The target is gluconokinase from Bacteroidota.

Target sequence: MVENENIIIVMGVSGSGKSTIAKALSKKLGYQFIEGDEFHTKSSINKMKNGIPLNDKDRIPWLKDLSKILFKFKSNGAVLACSALKESYRKILSKNVPANNLIWIYLKCSIKVLERRINRRHHFMPLSLLKSQVNTLEEPKYAVYIKDSLTIKEKIEEILKRIYE

Starting nanobody (VHH), numbered sequentially along the chain: QVQLVESGGGLVQPGGSLRLSCAASGSISDFNKVGWYRQAPGEQRESVASMRREIRPKYADSVKGRFTISRDNAKNTVALQMNSLKPEDTAVYYCHALRLPNLEEYDYWGQGTQVTVSS

Predicted starting complex, target first:
Amino acid sequence: MVENENIIIVMGVSGSGKSTIAKALSKKLGYQFIEGDEFHTKSSINKMKNGIPLNDKDRIPWLKDLSKILFKFKSNGAVLACSALKESYRKILSKNVPANNLIWIYLKCSIKVLERRINRRHHFMPLSLLKSQVNTLEEPKYAVYIKDSLTIKEKIEEILKRIYE
Amino acid sequence: QVQLVESGGGLVQPGGSLRLSCAASGSISDFNKVGWYRQAPGEQRESVASMRREIRPKYADSVKGRFTISRDNAKNTVALQMNSLKPEDTAVYYCHALRLPNLEEYDYWGQGTQVTVSS
Repeated sequence: MVENENIIIVMGVSGSGKSTIAKALSKKLGYQFIEGDEFHTKSSINKMKNGIPLNDKDRIPWLKDLSKILFKFKSNGAVLACSALKESYRKILSKNVPANNLIWIYLKCSIKVLERRINRRHHFMPLSLLKSQVNTLEEPKYAVYIKDSLTIKEKIEEILKRIYE
Repeated sequence: QVQLVESGGGLVQPGGSLRLSCAASGSISDFNKVGWYRQAPGEQRESVASMRREIRPKYADSVKGRFTISRDNAKNTVALQMNSLKPEDTAVYYCHALRLPNLEEYDYWGQGTQVTVSS
């Protein structure tokens, strides 16, 4: 008998800690870690570097590629770090994942915290792109919300508690 | 390259106990999941017990409360303690390990060890 594992999507705006949390969570679970930003086209990477927000034409192929990867790992589990800011994007990502095996983790941060985190990084993500992402975000009421005040360890513990309790 | 070798099978009376052991030639800390499967004659291979790195073990309903999986990373072994054995537990038991490197899936299997629970 083949059982599906969970597909966990850690979402939020840039600077919310998606990749850090998703990587740590995947190690604890023995799941595949997937960095969503690694699957953007060269064109989209260049737009983001120049402070140009991506549009839906840019995002749809990217989201479809990620959806195929999630499908590949539905039996063995995966943790994806992906902004997934709109409901339409989340529907594309989750198209082939059974709802009972799909877990959304939303890392919610105040804009002040996000600005501090971006300013401390050596990645360039202009504040204009942060504002664009915040304006695009449609908060998913069904997700597990994780407080920005928690440490990384506490965030992982809270996520695991909510998944398995 | 990675070899899994089972031991500890045999014949036991109903209600008895056996402990299976699986030795890995590589480091078991590199595997995303380790576990035990079983296959009775004429049936499909089924998962019995598994553990992912730092998560509570998962068990088939038919063995829950009777079987315990454990691992020893220092000795590179995975064990299955089987208590209160029943005739329906009779099967070949296989050690299994899973690696998920670079978005690929690699399954490793032992050759199996027979467990027979005979009235």

All structures and binding effects here are computed predictions, not measurements.

## Step 1: K58->R, L103->D

Binder K58, in CDR2, only grazes target E3 and E5. Binder L103, in CDR3, rests against target Q32, F39 and F73 and makes a backbone hydrogen bond to K72. If we introduce both mutations, the prediction is much looser binding than the start.

No reliable pose emerges, and the start remains the incumbent. Placing a carboxylate against phenylalanines is the likelier cost, though neither mutation is tested alone.

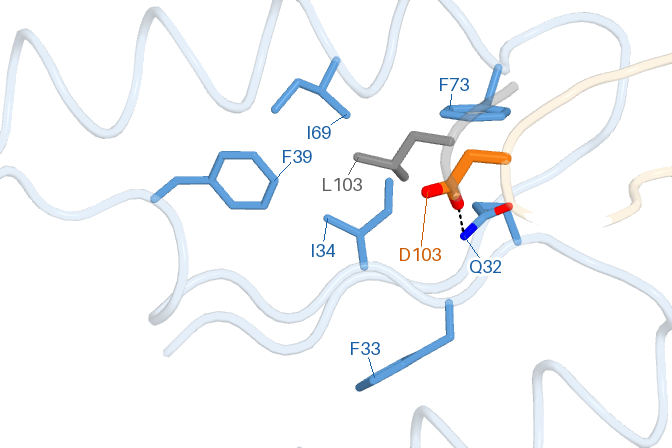
L103->D near target Q32, F39, I69 and F73, with the old side chain gray, the new one orange and target residues blue. In every panel, a dashed line is a polar contact in that particular model; the text goes by what most predictions agree on, which may be fewer bonds.

## Step 2: I55->Y, L103->R

Binder I55, in CDR2, lies against target L29 and Y164, while L103 covers the target's F39 and F73. Predicted affinity flag for this pair: down, by a wide margin.

The variant cannot be placed with confidence and is dropped. Arginine probably suits the aromatic patch poorly, and tyrosine may be too large for the isoleucine's space.

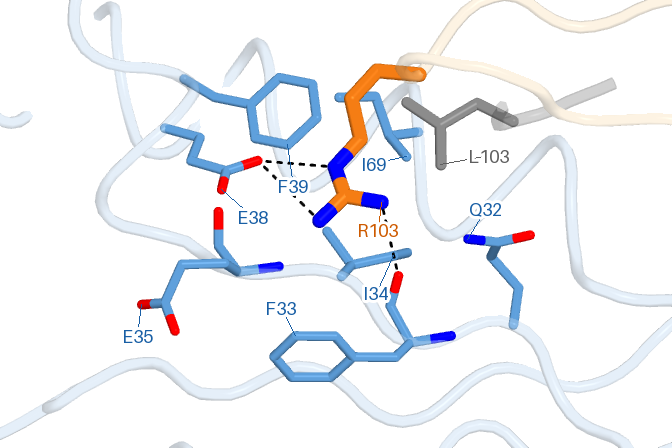
L103->R near target Q32, E35, E38 and F39.

## Step 3: L98->A, E105->D

In CDR3, binder L98 touches target N76, and binder E105 hydrogen-bonds to N76 while leaning on target F73. The model suggests that these mutations greatly loosen binding relative to the incumbent.

With no dependable pose, the incumbent stays. Both side chains become shorter, so they may no longer reach the target helix carrying N76.

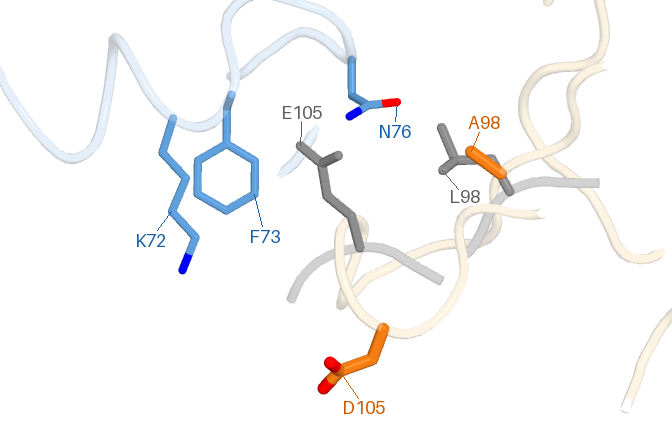
L98->A and E105->D with target K72, F73 and N76.

## Step 4: L103->V, E104->F

Binder L103 sits on target Q32, F39 and F73, whereas its neighbor E104 just brushes target K72 and F73. Per the model, binding after these mutations moves sharply downward.

The new contacts are uncertain, and the pair is discarded. Valine is hydrophobic but may lack leucine's reach, or the bulky phenylalanine may disturb the loop.

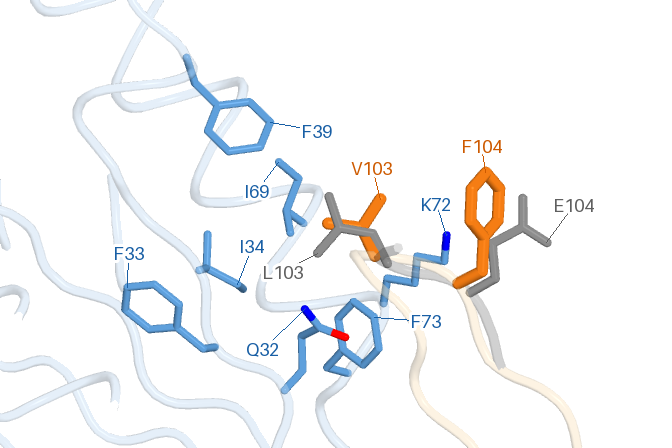
L103->V and E104->F with target F39, I69, K72 and F73.

## Step 5: N32->G, R53->H

Binder N32, in CDR1, touches target G30 and hydrogen-bonds to its backbone. Binder R53, in CDR2, also lies against G30. If we make both mutations, we see far weaker predicted binding.

There is no settled pose, and the incumbent holds. Glycine cannot make a side-chain hydrogen bond, a plausible cause, although histidine may contribute too.

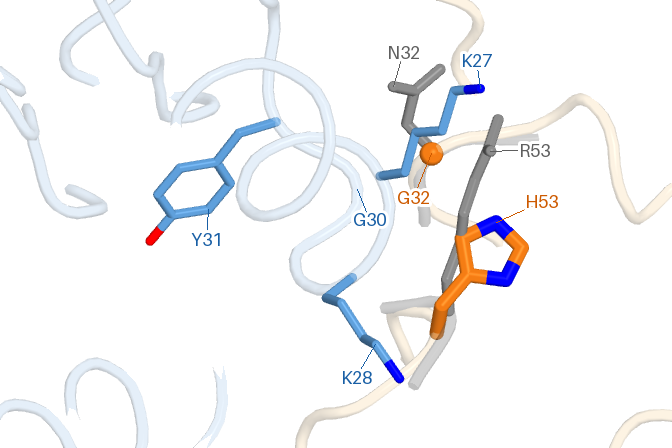
N32->G and R53->H with target K27, K28, G30 and Y31.

## Step 6: R52->G, R53->G

Binder R52, in CDR2, touches target E5, L29, Y31 and N76, forming a salt bridge with E5 and hydrogen bonds to the backbones of G30 and N76. Binder R53 rests on target G30. Predicted affinity flag for this pair: up.

The variant becomes the incumbent. G52 only skims target L29, G53 lightly meets target K27 through G30, and binder K33 picks up a salt bridge with target E5. Lost contacts do not explain a gain. Perhaps removing bulky, adjacent positive charges and freeing the backbone lets CDR2 fit more easily, but neither glycine can be credited alone.

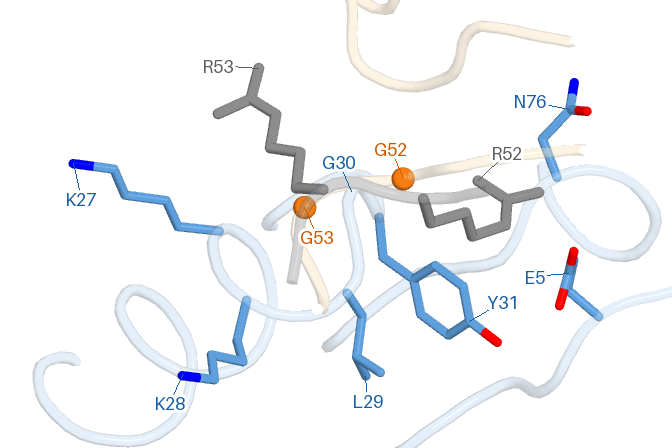
R52->G and R53->G with target E5, K27 through Y31, and N76.

## Step 7: G53->L, L98->D

Binder G53 makes slight contact with target K27 through G30, and binder L98 touches target N76. The model suggests that this pair loosens binding considerably against the new incumbent.

No trustworthy pose results, so neither mutation is kept. Leucine may crowd the CDR2 turn, while aspartate puts a charge where a nonpolar contact was.

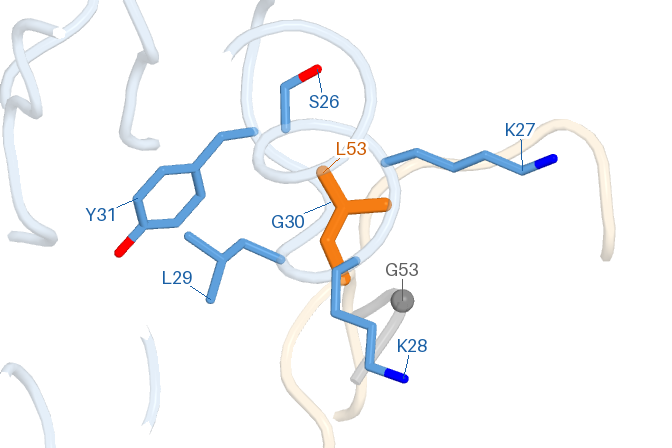
G53->L, laid onto the earlier design's pose, with target S26 through Y31.

## Step 8: N32->W, L98->D

Binder N32 hydrogen-bonds to the backbone of target G30, and binder L98 lies against target N76. Per the model, binding after these mutations falls steeply.

The variant has no clear placement and is set aside. Tryptophan probably cannot reproduce asparagine's compact hydrogen bond. L98->D is shared with the previous step, however, and could account for both losses.

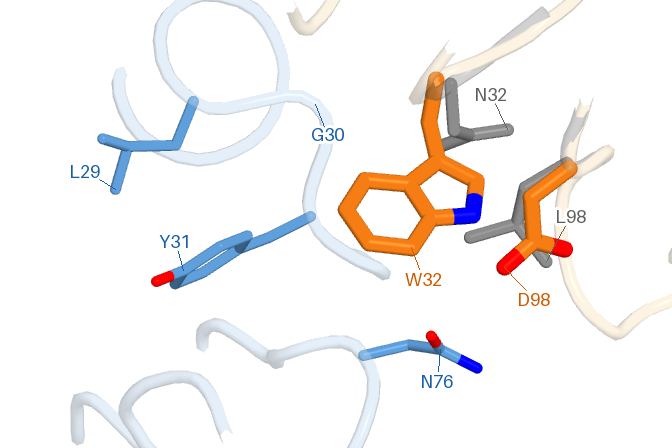
N32->W and L98->D, laid onto the earlier design's pose, with target L29, G30, Y31 and N76.

## Step 9: N32->F, E105->R

Binder N32 holds the backbone of target G30, while binder E105 touches target F73 and hydrogen-bonds to N76. If we introduce this pair, the expected result is much looser binding.

The pose is unresolved, and the incumbent stands. Phenylalanine has no polar group to offer G30, and reversing the charge at 105 may bring repulsion from nearby target K72.

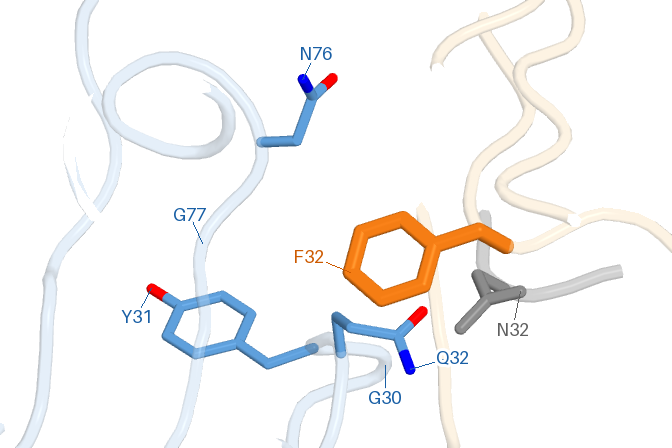
N32->F with target G30, Y31, Q32 and N76.

## Step 10: G53->R, E54->D

Binder G53 skims target K27 through G30. Binder E54 lies along target K28, and their backbones share a hydrogen bond. Predicted affinity flag for these mutations: down, heavily.

No credible complex emerges, and both are dropped. The starting design accommodates arginine at 53, so the shorter aspartate may be upsetting the fit against K28. Alternatively, arginine may undo the benefit of the glycine pair.

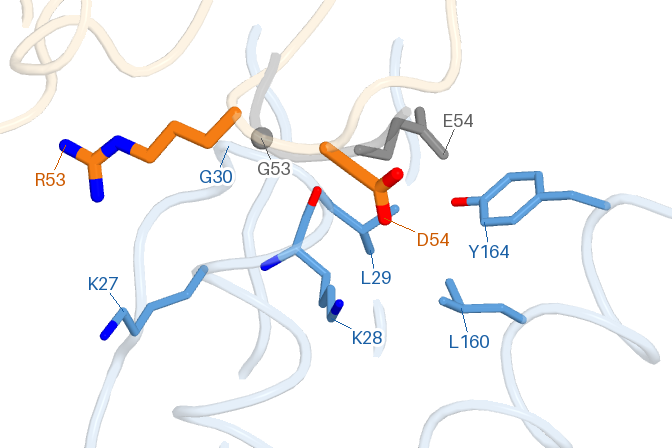
G53->R and E54->D with target K27 through G30, L160 and Y164.

## Step 11: G53->I, E105->Y

Binder G53 sits lightly beside target K27 through G30, and binder E105 meets target F73 and N76. The model suggests that these mutations weaken binding greatly versus the incumbent.

The contacts cannot be read reliably, and the incumbent is unchanged. Branched isoleucine may restrict a turn that glycine permits, and tyrosine may miss the hydrogen bond to N76.

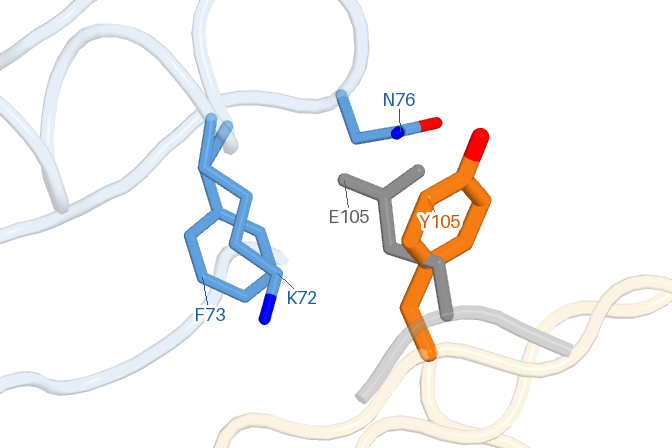
E105->Y with target K72, F73 and N76.

## Step 12: N32->Y, L98->N

Binder N32 bonds to the backbone of target G30, and binder L98 rests on target N76. Per the model, binding after this pair moves far downward.

Lacking a dependable pose, the variant is discarded. Glycine and the aromatics at 32 all accompany large predicted losses, which fits a need for asparagine's hydrogen bond, though each comes with a second mutation.

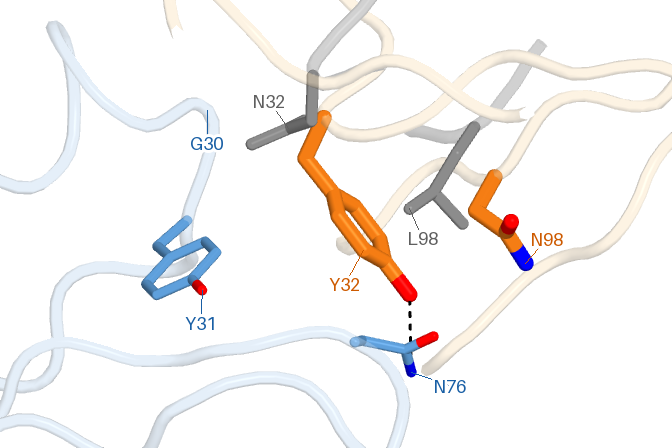
N32->Y and L98->N with target G30, Y31 and N76.

## Step 13: K58->L, L103->F

In the incumbent, binder K58 forms a salt bridge with target E5, and binder L103 still covers target Q32, F39 and F73. If we make both mutations, predicted binding becomes far weaker.

No convincing pose is found, so neither carries forward. Leucine at 58 cannot keep the salt bridge, and phenylalanine at 103 may be the wrong shape despite its hydrophobicity.

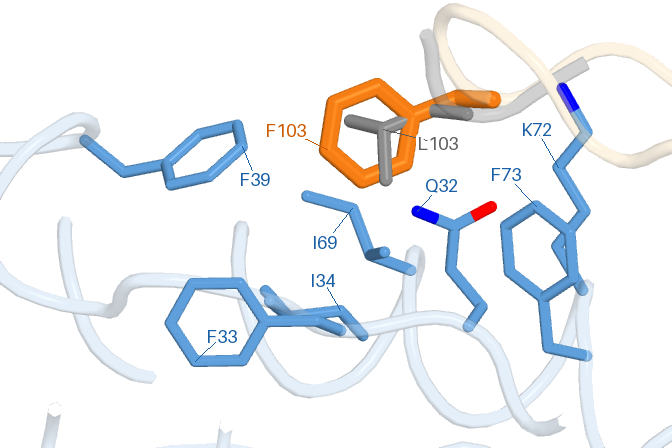
L103->F with target Q32, F39, I69 and F73.

## Step 14: E54->L, K58->R

Binder E54 rests on target K28 and bonds to its backbone, while binder K58 pairs with target E5. Predicted affinity flag for these mutations: down, by a large amount.

The placement is uncertain, and the incumbent stays. Arginine preserves the positive charge, so losing the acid beside K28 is a tempting explanation. Yet K58->R also appears in step 1 and cannot be cleared.

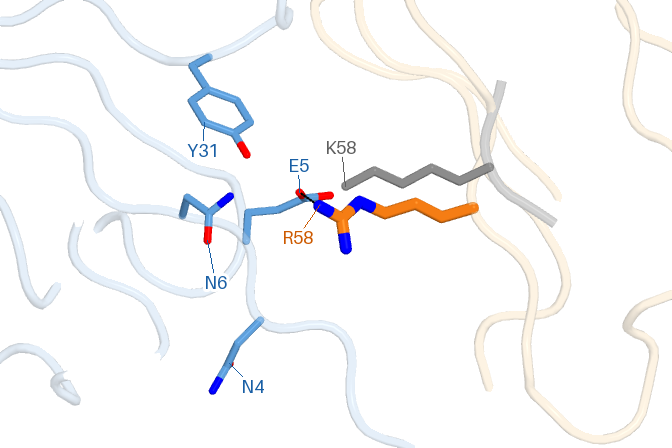
K58->R with target N4, E5, N6 and Y31.

## Step 15: P57->I, E104->L

Binder P57, in CDR2, has no lasting contact with the target, and binder E104 only grazes target Q32, K72 and F73. The modeled complex suggests that this pair greatly tightens binding.

The variant becomes the incumbent, although neither new side chain holds a target contact. Instead, binder I55 gains a backbone-to-backbone hydrogen bond with target K28 and meets target L160, and binder R56 gains a salt bridge with target E5. Binder K33 gives up its bridge to E5, L98 leaves target N76, and E105 leaves target F73.

Replacing proline may free the backbone to seat I55 and R56 better. Removing the charge at 104 could also help, and the two effects cannot be separated.

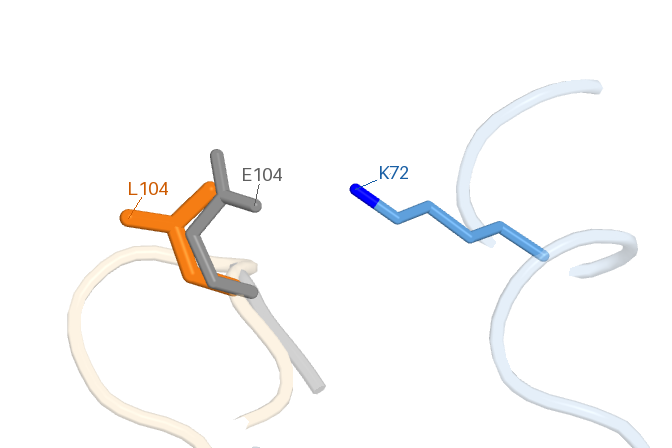
E104->L with target K72.

## Step 16: R56->P, L104->F

Binder R56 lies against target E5 and Y31, forms a salt bridge with E5 and hydrogen-bonds to the backbone of L29. Binder L104 has no persistent target contact. Per the model, binding after these mutations drops far below the incumbent's.

No reliable pose remains, and the pair is rejected. Proline removes arginine's charge and hydrogen-bond donors and constrains the backbone, which is the likely cost. Phenylalanine at 104 also features in step 4 and may contribute.

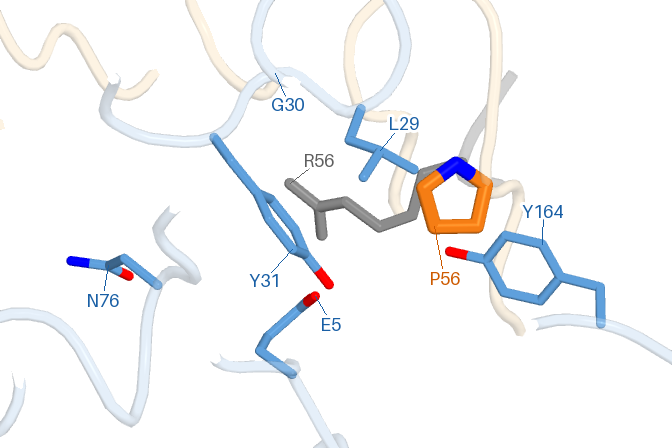
R56->P with target E5, L29, G30 and Y31.

## What the predictions favor

The best design comes from step 15 and carries R52->G, R53->G, P57->I and E104->L. Its predicted binding is far better than the start's, with moderate confidence in the modeled interface.

Final sequence: QVQLVESGGGLVQPGGSLRLSCAASGSISDFNKVGWYRQAPGEQRESVASMGGEIRIKYADSVKGRFTISRDNAKNTVALQMNSLKPEDTAVYYCHALRLPNLLEYDYWGQGTQVTVSS

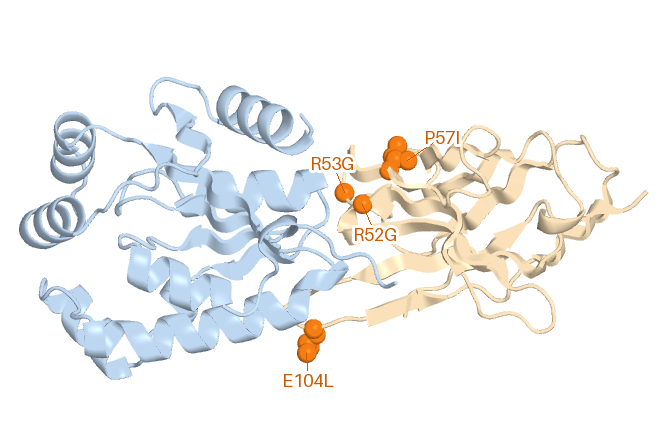
The whole final complex, with the target pale blue, the binder pale orange and side chains that differ from the start as orange spheres.

The predictions favor a CDR2 that follows the target backbone around K28 and L29 and matches the nearby charges. Binder E54 and I55 both bond to the K28 backbone, with glutamate pairing with that lysine and isoleucine resting on target L29 and L160. Positive side chains meet the target's acidic N-terminal stretch: R56 pairs with E5, and K58 with E3 and E5.

Elsewhere, they favor a compact polar asparagine at binder 32 for target G30, and leucine at binder 103 for the largely hydrophobic patch of target Q32, F39, I69 and F73. Binder L100 adds contact with target Q32, and E105 hydrogen-bonds to target N76. Both predicted gains come from introducing residues with little direct contact: glycines at 52 and 53, then isoleucine at 57 with leucine at 104. This suggests that loop shape matters alongside the contacts themselves.

The predictions disfavor charge or altered size at binder 103, glycine or aromatics at 32, larger residues in place of G53, proline at 56, phenylalanine at 104, and the replacements tried at 54, 55, 58, 98 and 105. Every mutation is tested in a pair, so each of these single-position preferences remains an inference.